# Editing a minibinder against a Pseudonocardia ketopantoate reductase family protein

Target, a ketopantoate reductase family protein from Pseudonocardia sp.: MRVVILGAGGLGSVLGGYLASTGVEVTLIGRPAQVDAIRRDGLRIVGRRGDMRITDNLRAVDRAAEATGPFDYFILGVKGKDTAQALEEAAPLRDAVATALSVQNTVEKDAKLVQWLGRDRVIGASTIEGGTLVEPGVVRNTLSAKVTAYFGELDGSTSSRVDAITAAFDTAGLPAEAVDCIEQVEWEKLAQIALAAAWSVTALGAVPGTSVFEGMEVPE

Starting binder: SIEEAIKRMIEALKKQDHPDAKEIIENLRIILENIDEVIKMFEEDMSEDELVEMLMQFIAKKRQ

Folding the sequences together gives this model.
């Protein structure tokens, strides 16, 4: 399995590093400082799932044109204001990618990938994984949960490509589920963010907690 | 849609015997009443913590 991740910030590096640690061939596309550090020293992940350094199955490049395909999966994980510009810069990958998904927290994330690659090459995804860039080459995994990622066809059908990426995440220690209602799961994640805000305002006089989601994300 | 998901959360909260459920529901209704402005916040790729903080301030401002 070959995966390219656009965005080597905290989250993109956490996902890419854990996938690479189990033998998935990962290419990270990121800014020069992160790329240079990973090329020199590998990637270090610290935090919720312990401390590890990834040196195998992980490549870093600072331009999409340098990412050598083909890729089974493209993961859009950029942080920033302009996904359209990021996808424009990713144009060299367009013919090298079999399946695309976005781990962004935006309403339009899947639609933007569909405009870029066509509906047949896009699946839905939702993740509550957390990652922050500590320094170049070092990221902190900031969250772990019983199920941390969901994948599904936008039309709700079952597929081998959804099952394969789900299994790869699960094997990498990122517990994942394939679902037939991925768009609803994506909307429910955004609604859960809204709930966390609504709950925190209600409890505002108490203490601004660090783990708002852990205190609130229960009741199903 | 996000609106439908929030409405489902409101209905679920009405069924729970949580002491703060009424106030949490009020805050969720503020989000629904301003849903277009809230959706624009989700157009920026921010972390979950950043989005929560921004929405908290938004709700607090609307309640004033």
């Amino acid at each position: 399995m070959r995966v390219v991740i656009l965005g080597a910030g905290g989250l993109g590096s956490v996902l890419g590093g854990y996938l690479a640690s189990t033998g998935v061939e990962v290419t990270l596309i990121g800014r020069p400082a992160q790329v240079d550090a990973i090329r020199r020293d590998g990637l270090r992940i610290v935090g919720r799932r312990g401390d590890m350094r990834i040196t195998d199955n992980l490549r870093a490049v600072d331009r999409a044109a340098e990412a050598t395909g083909p890729f089974d999966y493209f993961i859009l994980g950029v942080k920033g204001k302009d996904t359209a510009q990021a996808l424009e810069e990713a144009a060299p990958l367009r013919d090298a990618v079999a399946t695309a998904l976005s781990v962004q927290n935006t309403v339009e994330k899947d639609a933007k990938l569909v405009q870029w690659l066509g509906r047949d090459r896009v699946i839905g995804a939702s993740t509550i994984e957390g990652g922050t860039l500590v320094e170049p080459g070092v990221v902190r995994n900031t969250l772990s949960a019983k199920v941390t990622a969901y994948f599904g066809e936008l039309d709700g059908s079952t597929s081998s490509r959804v099952d394969a990426i789900t299994a790869a995440f699960d094997t990498a220690g990122l517990p994942a589920e394939a679902v037939d209602c991925i768009e609803q799961v994506e909307w429910e994640k955004l609604a859960q963010i809204a709930l966390a805000a609504a709950w925190s305002v209600t409890a505002l006089g108490a203490v601004p907690g660090t783990s708002v989601f852990e205190g609130m994300e229960v009741p199903e | 849609s996000i609106e439908e998901a929030i409405k489902r959360m409101i209905e679920a909260l009405k069924k729970q015997d949580h002491p703060d459920a009424k106030e949490i529901i009020e805050n969720l209704r503020i989000i629904l009443e301003n849903i277009d402005e809230v959706i624009k916040m989700f157009e920026e790729d921010m972390s979950e913590d950043e989005l929560v903080e921004m929405l908290m301030q938004f709700i607090a401002k609307k309640r004033q």

All structures and binding changes described here are computational predictions, not measurements.

## Step 1: R8P/D20N/F42L

In the starting binder, our first baseline, Arg8 grazes target Gln184 and Glu188, Asp20 rests on target Thr202, and Phe42 packs against target Leu190 and Ile193. If these edits are made, the binder is predicted to bind far worse. No reliable bound structure emerges. Proline may disrupt helix 1, but the three effects cannot be separated.

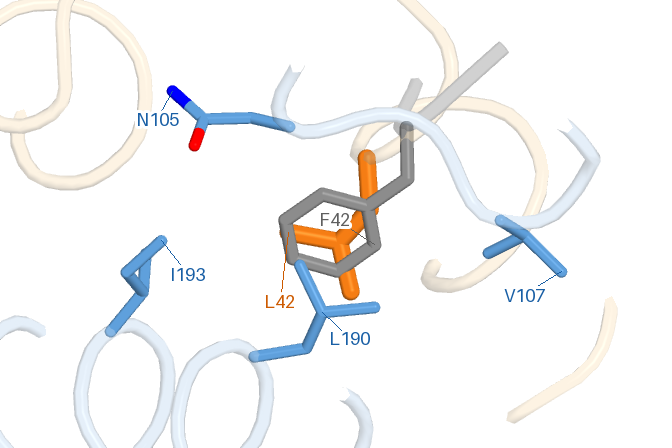
F42L near target Leu190 and Ile193, with the old side chain gray, the new one orange and target residues blue. Each close-up shows one of several predicted models, with close polar atoms joined by dashes; a bond that most other predictions lack is treated as absent in the text.

## Step 2: N27H/F42E/V52I

Binder Asn27 hydrogen-bonds to target Thr202 and the Ala198 backbone, Phe42 covers Leu190 and Ile193, and Val52 meets Ala196, Ala197 and Phe213. The predicted verdict is strongly destabilizing for binding. The complex cannot be modelled with confidence. A charge against nonpolar residues at position 42 is one plausible cause.

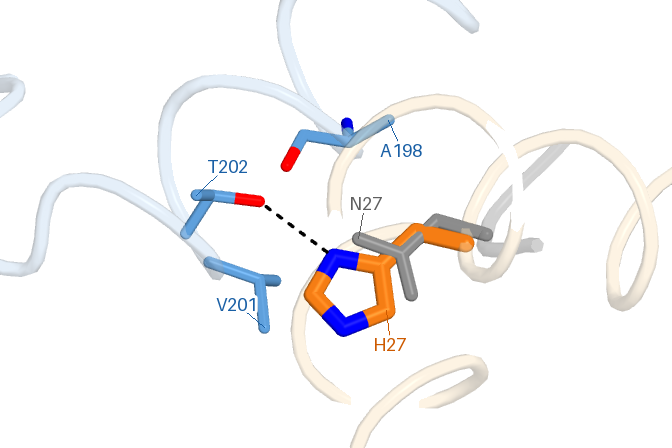
N27H near target Ala198, Val201 and Thr202.

## Step 3: E43N

Glu43, in binder helix 2, lies close to target Glu108, another negative charge. The variant's affinity is estimated to be higher than the baseline's. Asn43 hydrogen-bonds to the Glu108 side chain and the backbone of Val107 and Glu108, while binder Ile39 gains contact with Val107. The neutral amide probably replaces repulsion with attraction. E43N is carried forward.

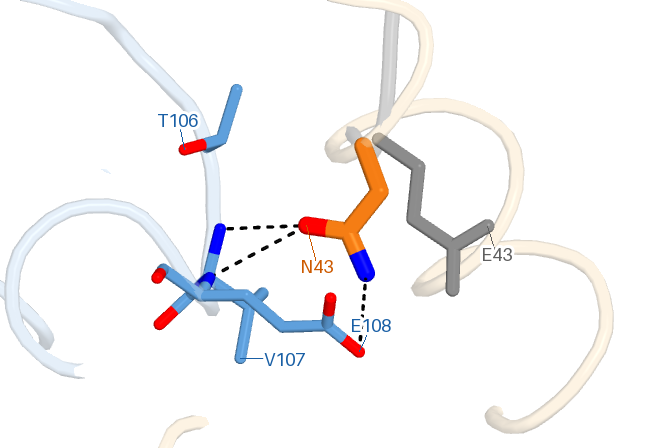
E43N near target Thr106, Val107 and Glu108.

## Step 4: M56A

Met56, in binder helix 3, lies against target Ala197, Ser200 and Val201. The M56A mutant should, by prediction, bind more tightly than the baseline. Ala56 touches only Ala197, and several contacts with target Thr202 disappear, but binder Asn27 reaches Val201 and Leu28 reaches Ala194. Removing bulk may let the helices settle more comfortably. M56A is kept.

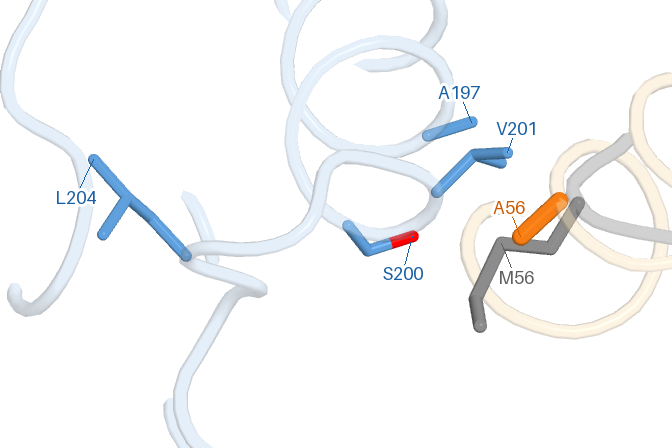
M56A near target Ala197, Ser200 and Val201.

## Step 5: S1E

The binder's N-terminal Ser1 only brushes target Trp187. With S1E, the binder is expected to bind worse. Glutamate adds no real contact, binder Ala5 shifts from Trp187 to Glu188, and binder Leu13 and Leu28 lose some packing. Why these changes spread so far is unclear.

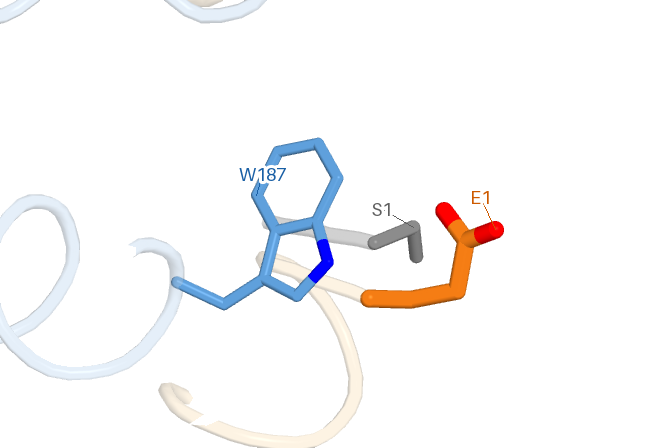
S1E beside target Trp187.

## Step 6: L28N

Leu28, in binder helix 2, packs against target Ala194, Leu195 and Ala198. The edit is computed to be strongly destabilizing for binding. Asn28 hardly reaches these residues, and binder Asp45 loses its hold on target Asn105 and Thr106. An amide probably suits this nonpolar patch poorly, since it finds no side chain to hydrogen-bond with.

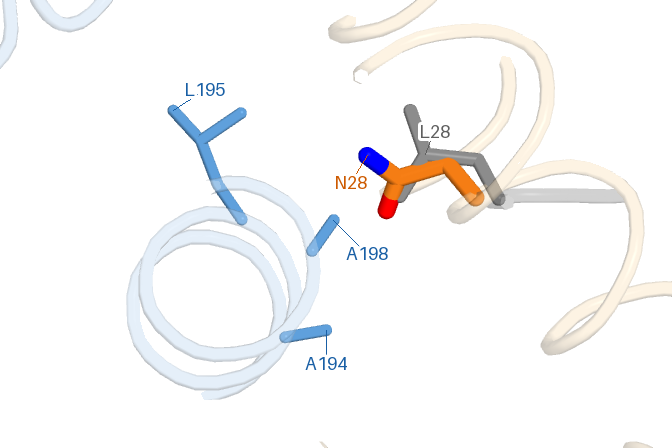
L28N near target Ala194, Leu195 and Ala198.

## Step 7: I31V

Binder Ile31, a turn further along, touches target Ala194. The variant's estimated affinity is close to the baseline's. The shorter valine makes no lasting target contact, which suggests that this one contributes little. The baseline keeps Ile31.

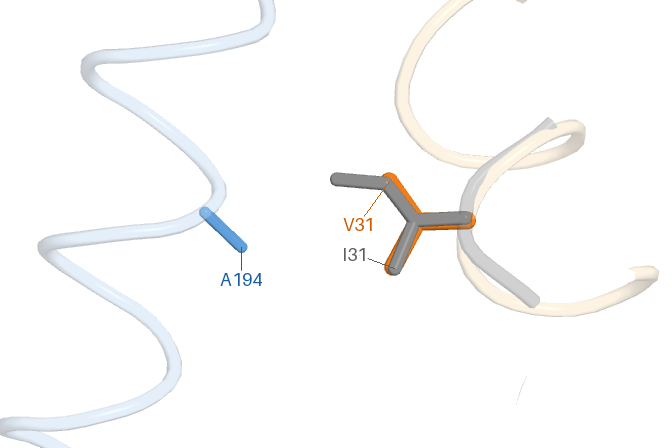
I31V beside target Ala194.

## Step 8: I2Y/A12G/L28E

Binder Ile2 packs against target Trp187 and Leu190, Ala12 skims Glu220, and Leu28 covers Ala194, Leu195 and Ala198. The mutant is predicted to bind much less tightly than the baseline. Tyr2 adds contact with Ala191 and a hydrogen bond to the Leu190 backbone, but Glu28 loses Ala194 and Gly12 has no stable contact. A charge on the nonpolar patch would fit step 6, though glycine may also weaken helix 1.

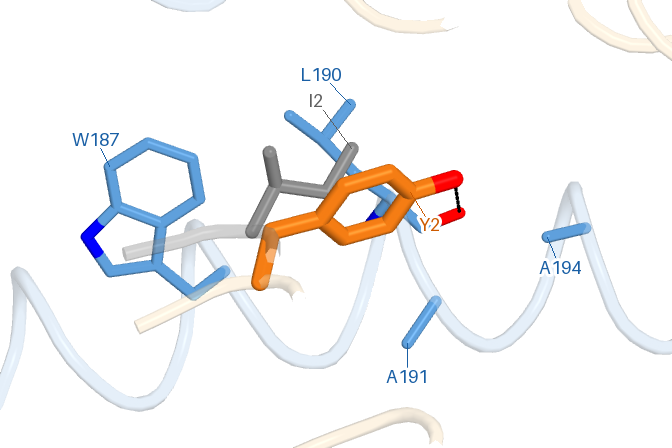
I2Y near target Trp187, Leu190 and Ala191.

## Step 9: A5I/F42Y/L55Q

Binder Ala5 touches target Trp187, Phe42 sits against Val107, Leu190 and Ile193, and Leu55 meets Ala197. If these edits are made, predicted binding is far worse. No dependable docking is found, so contacts cannot identify the cause. Polar glutamine at position 55 could disturb nonpolar packing.

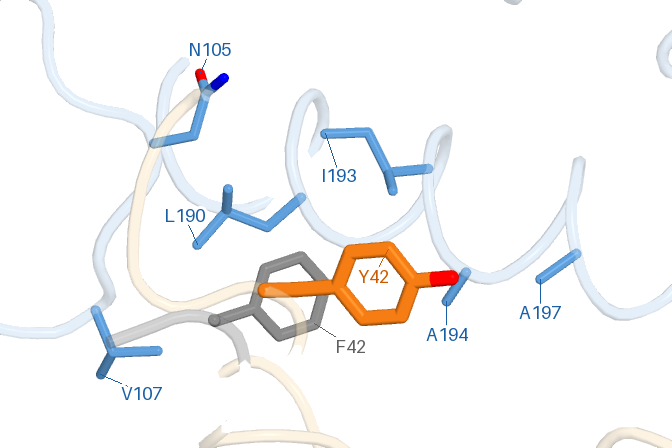
F42Y near target Val107, Leu190 and Ile193, with the variant laid onto the earlier design's pose.

## Step 10: D20Y/E44Y/I59F

Binder Asp20 now touches target Leu204, Glu44 shares a backbone hydrogen bond with Lys81, and Ile59 packs against Ala197, Ala198 and Val201. The computed verdict is strongly destabilizing for binding. The binder has no well-defined placement. The new aromatic rings may crowd the interface, but none is tested alone.

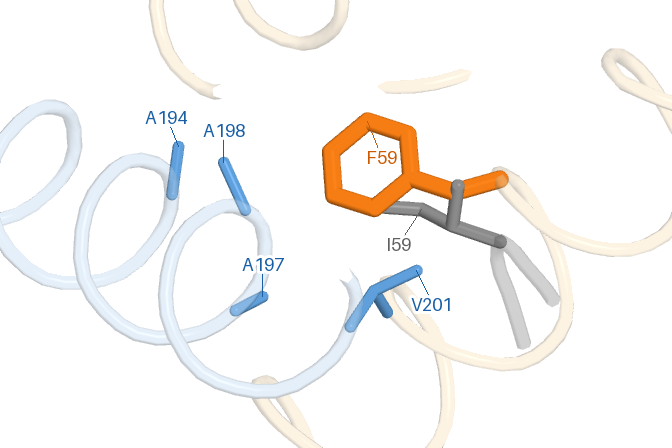
I59F near target Ala197, Ala198 and Val201.

## Step 11: F42L

Binder Phe42, with its ring against target Val107, Leu190 and Ile193, is now edited alone. The variant's affinity is estimated to be lower than the baseline's. Leu42 only grazes the site, and nearby binder Glu44 and Asp45 lose contacts with target Lys81 and Asn105. Leucine is nonpolar too, but apparently too small to replace the ring.

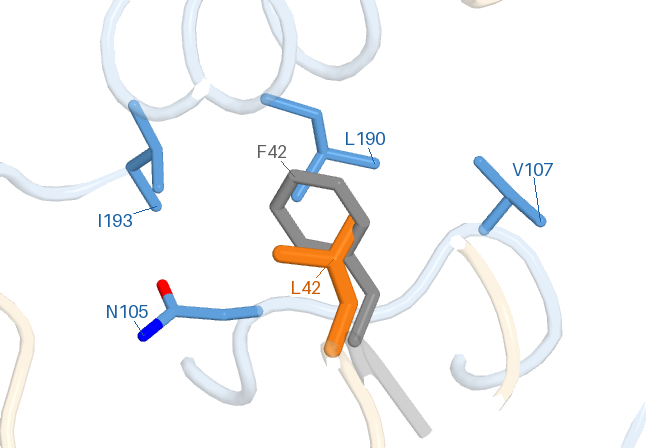
F42L near target Val107, Leu190 and Ile193.

## Step 12: S1L

Binder Ser1 makes only glancing contact with target Trp187. The S1L mutant should bind much more weakly than the baseline, according to the prediction. Leu1 does pack on Trp187, but binder Ala5 loses that contact, Ile6 leaves Ala191 and Leu13 leaves Pro219. Together with step 5, this suggests that larger side chains here shift helix 1 unfavorably.

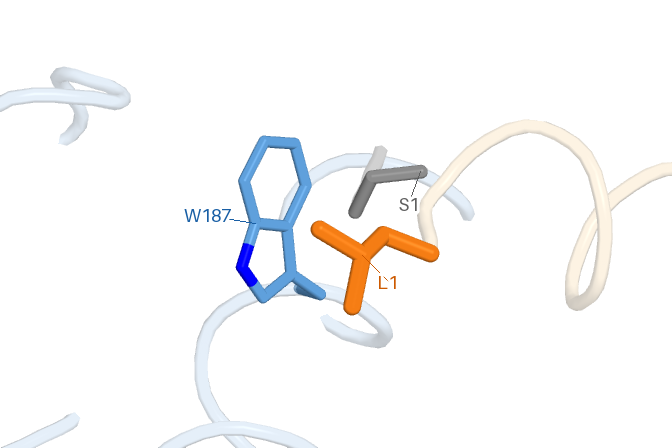
S1L beside target Trp187.

## Step 13: F42Y/E44R/L55A

Binder Phe42 contacts target Val107, Leu190 and Ile193, the Glu44 backbone bonds to Lys81, and Leu55 touches Ala197. With these edits, the binder is expected to bind far worse. No trustworthy complex is obtained. Ala55 could leave a cavity and Arg44 could repel target Lys81, but neither idea is tested separately.

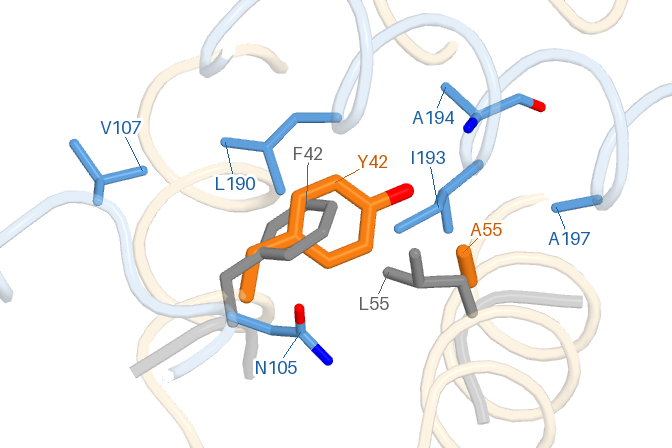
F42Y/L55A near target Leu190, Ile193 and Ala197.

## Step 14: L28A

Binder Leu28 spans target Ala194, Leu195 and Ala198. The edit is computed to be roughly neutral for binding. Ala28 retains Leu195, and binder Ile6 takes up contact with Ala194. Set beside the asparagine and glutamate variants, this suggests that nonpolar character matters more here than size. The baseline keeps Leu28.

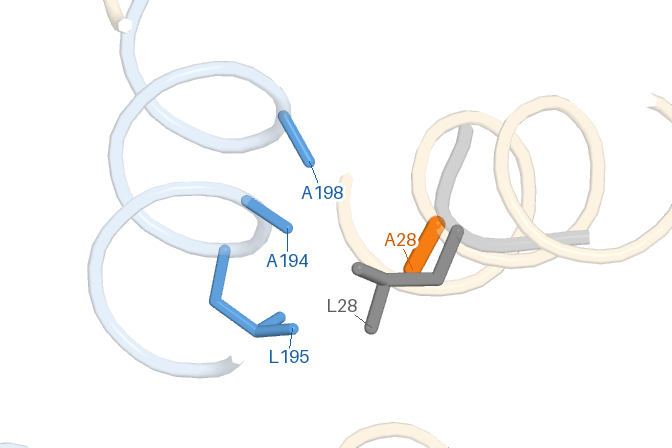
L28A near target Ala194, Leu195 and Ala198.

## Step 15: A12S/M41I/F42Y

Binder Ala12 skims target Glu220, Met41 has no consistent target contact, and Phe42 packs against Val107, Leu190 and Ile193. The variant's estimated affinity is higher than the baseline's. Tyr42 preserves that packing and adds a hydrogen bond to the Leu190 backbone, while binder Asn27 regains its bond to Thr202. Ser12 and Ile41 make no lasting target contact.

The tyrosine hydroxyl is a plausible contributor, though it is not isolated. Steps 9 and 13 also contained Tyr42, so their losses probably involve the accompanying edits, which in both cases replaced Leu55. A12S/M41I/F42Y is carried forward.

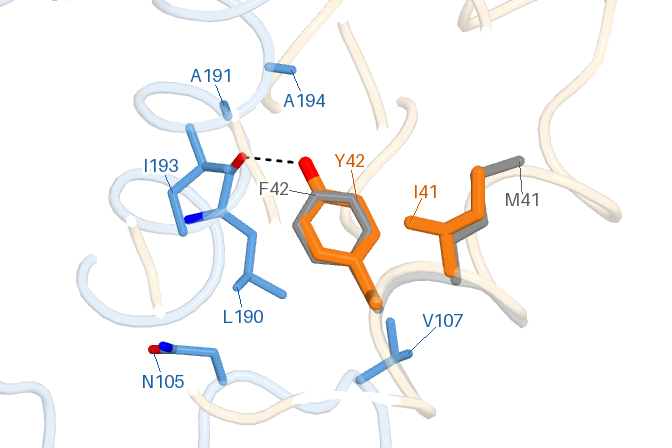
F42Y/M41I near target Val107, Leu190 and Ile193.

## Step 16: I2L/M46L/E48D

Binder Ile2 contacts target Trp187, Leu190 and Ala191, and loop residue Met46 brushes Asn105. Binder Glu48 forms a salt bridge with Lys189 and touches Ile193. The mutant is predicted to bind more tightly than the baseline.

Leu2 retains Trp187 and Leu190. The shorter Asp48 keeps the salt bridge and hydrogen-bonds to Asn105, as does the Leu46 backbone. Binder Asp45 gains hydrogen bonds to target Gly80 and Gln104. This richer polar network may explain the gain, although no single edit can be credited. All three are kept.

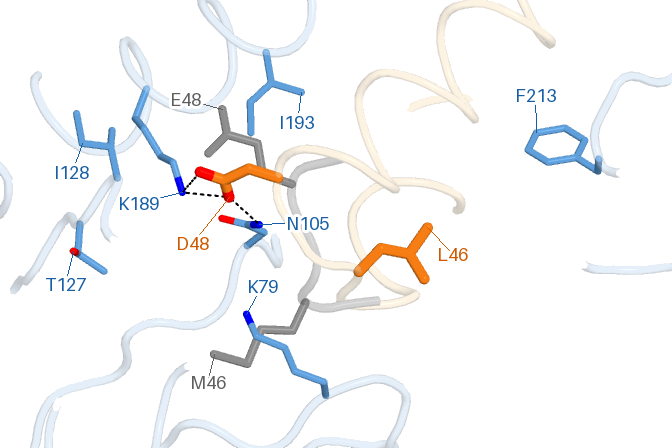
E48D/M46L near target Asn105, Lys189 and Ile193.

## Step 17: A5P/I35L/D48F

Binder Ala5 touches target Trp187, Ile35 has no regular target contact, and Asp48 links Asn105 and Lys189. If these edits are made, the binder is expected to bind worse. Phe48 packs against Ile193 and Phe213 but gives up both polar links. Pro5 moves to Glu188 and Ala191, and Leu35 stays clear of the target. The lost links or proline's strain on helix 1 may outweigh the new contacts, including a salt bridge from binder Arg8 to Glu188.

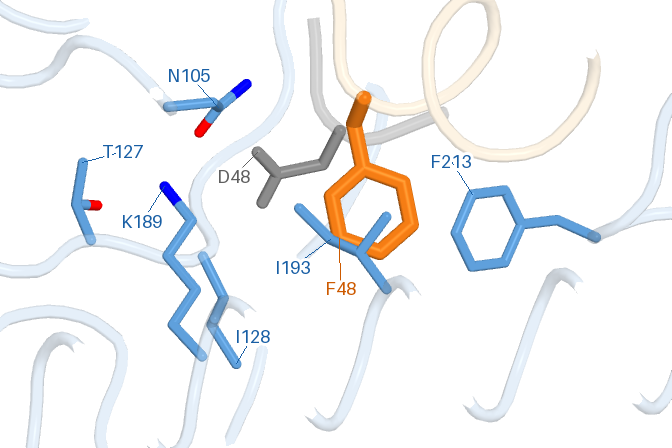
D48F near target Asn105, Lys189, Ile193 and Phe213.

## Step 18: Q57I

Gln57, in binder helix 3, makes no persistent contact with the target. The predicted verdict is about neutral for binding. Ile57 makes none either, so its nonpolar surface probably has nothing to act on. The baseline keeps Gln57.

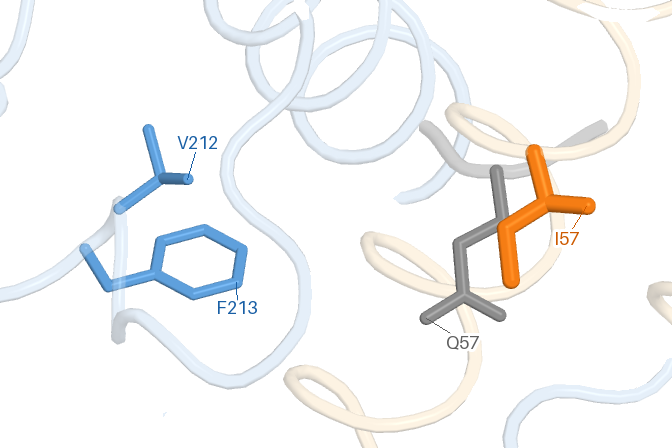
Q57I with target Val212 and Phe213.

## The final design

The best design is the step 16 variant, carrying I2L/A12S/M41I/F42Y/E43N/M46L/E48D/M56A. It is predicted to bind far better than the starting binder, through a confidently modelled interface.

Final binder: SLEEAIKRMIESLKKQDHPDAKEIIENLRIILENIDEVIKIYNEDLSDDELVEMLAQFIAKKRQ

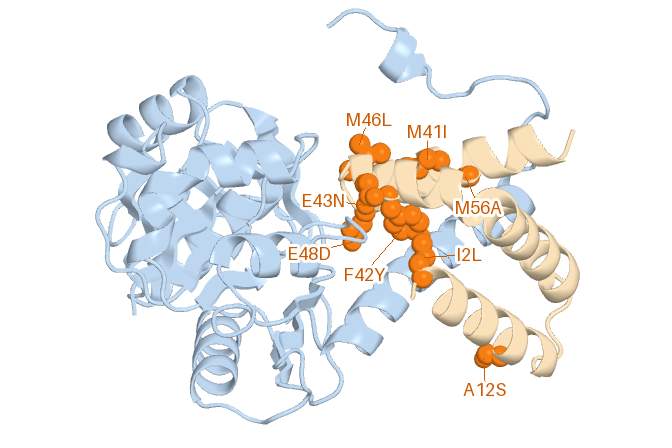
The final complex, with the target pale blue, the binder pale orange and side chains that differ from the start shown as orange spheres.

## What this target wants from a binder

The predictions favor nonpolar coverage of the target's helical stretch from Trp187 to Thr202, supplied by binder Leu2, Ile6, Met9, Ile24, Leu28, Val52 and Ile59, with Asn27 adding hydrogen bonds. They favor an aromatic ring at binder position 42, where tyrosine can also bond to the target's Leu190 backbone. Position 28 tolerates leucine or alanine, and position 56 does better with alanine than methionine.

Along the target's loops, they favor short polar side chains: binder Asn43 beside Val107 and Glu108, Asp45 at Gly80 and Gln104, and Asp48 bridging Asn105 and Lys189. The evidence for the aspartates comes only from combined edits.

The predictions disfavor a negative charge at binder position 43, polar residues at 28, leucine at 42, and glutamate or leucine in place of Ser1. Less certainly, because other edits came with them, they disfavor replacing Leu55 or putting proline in helix 1.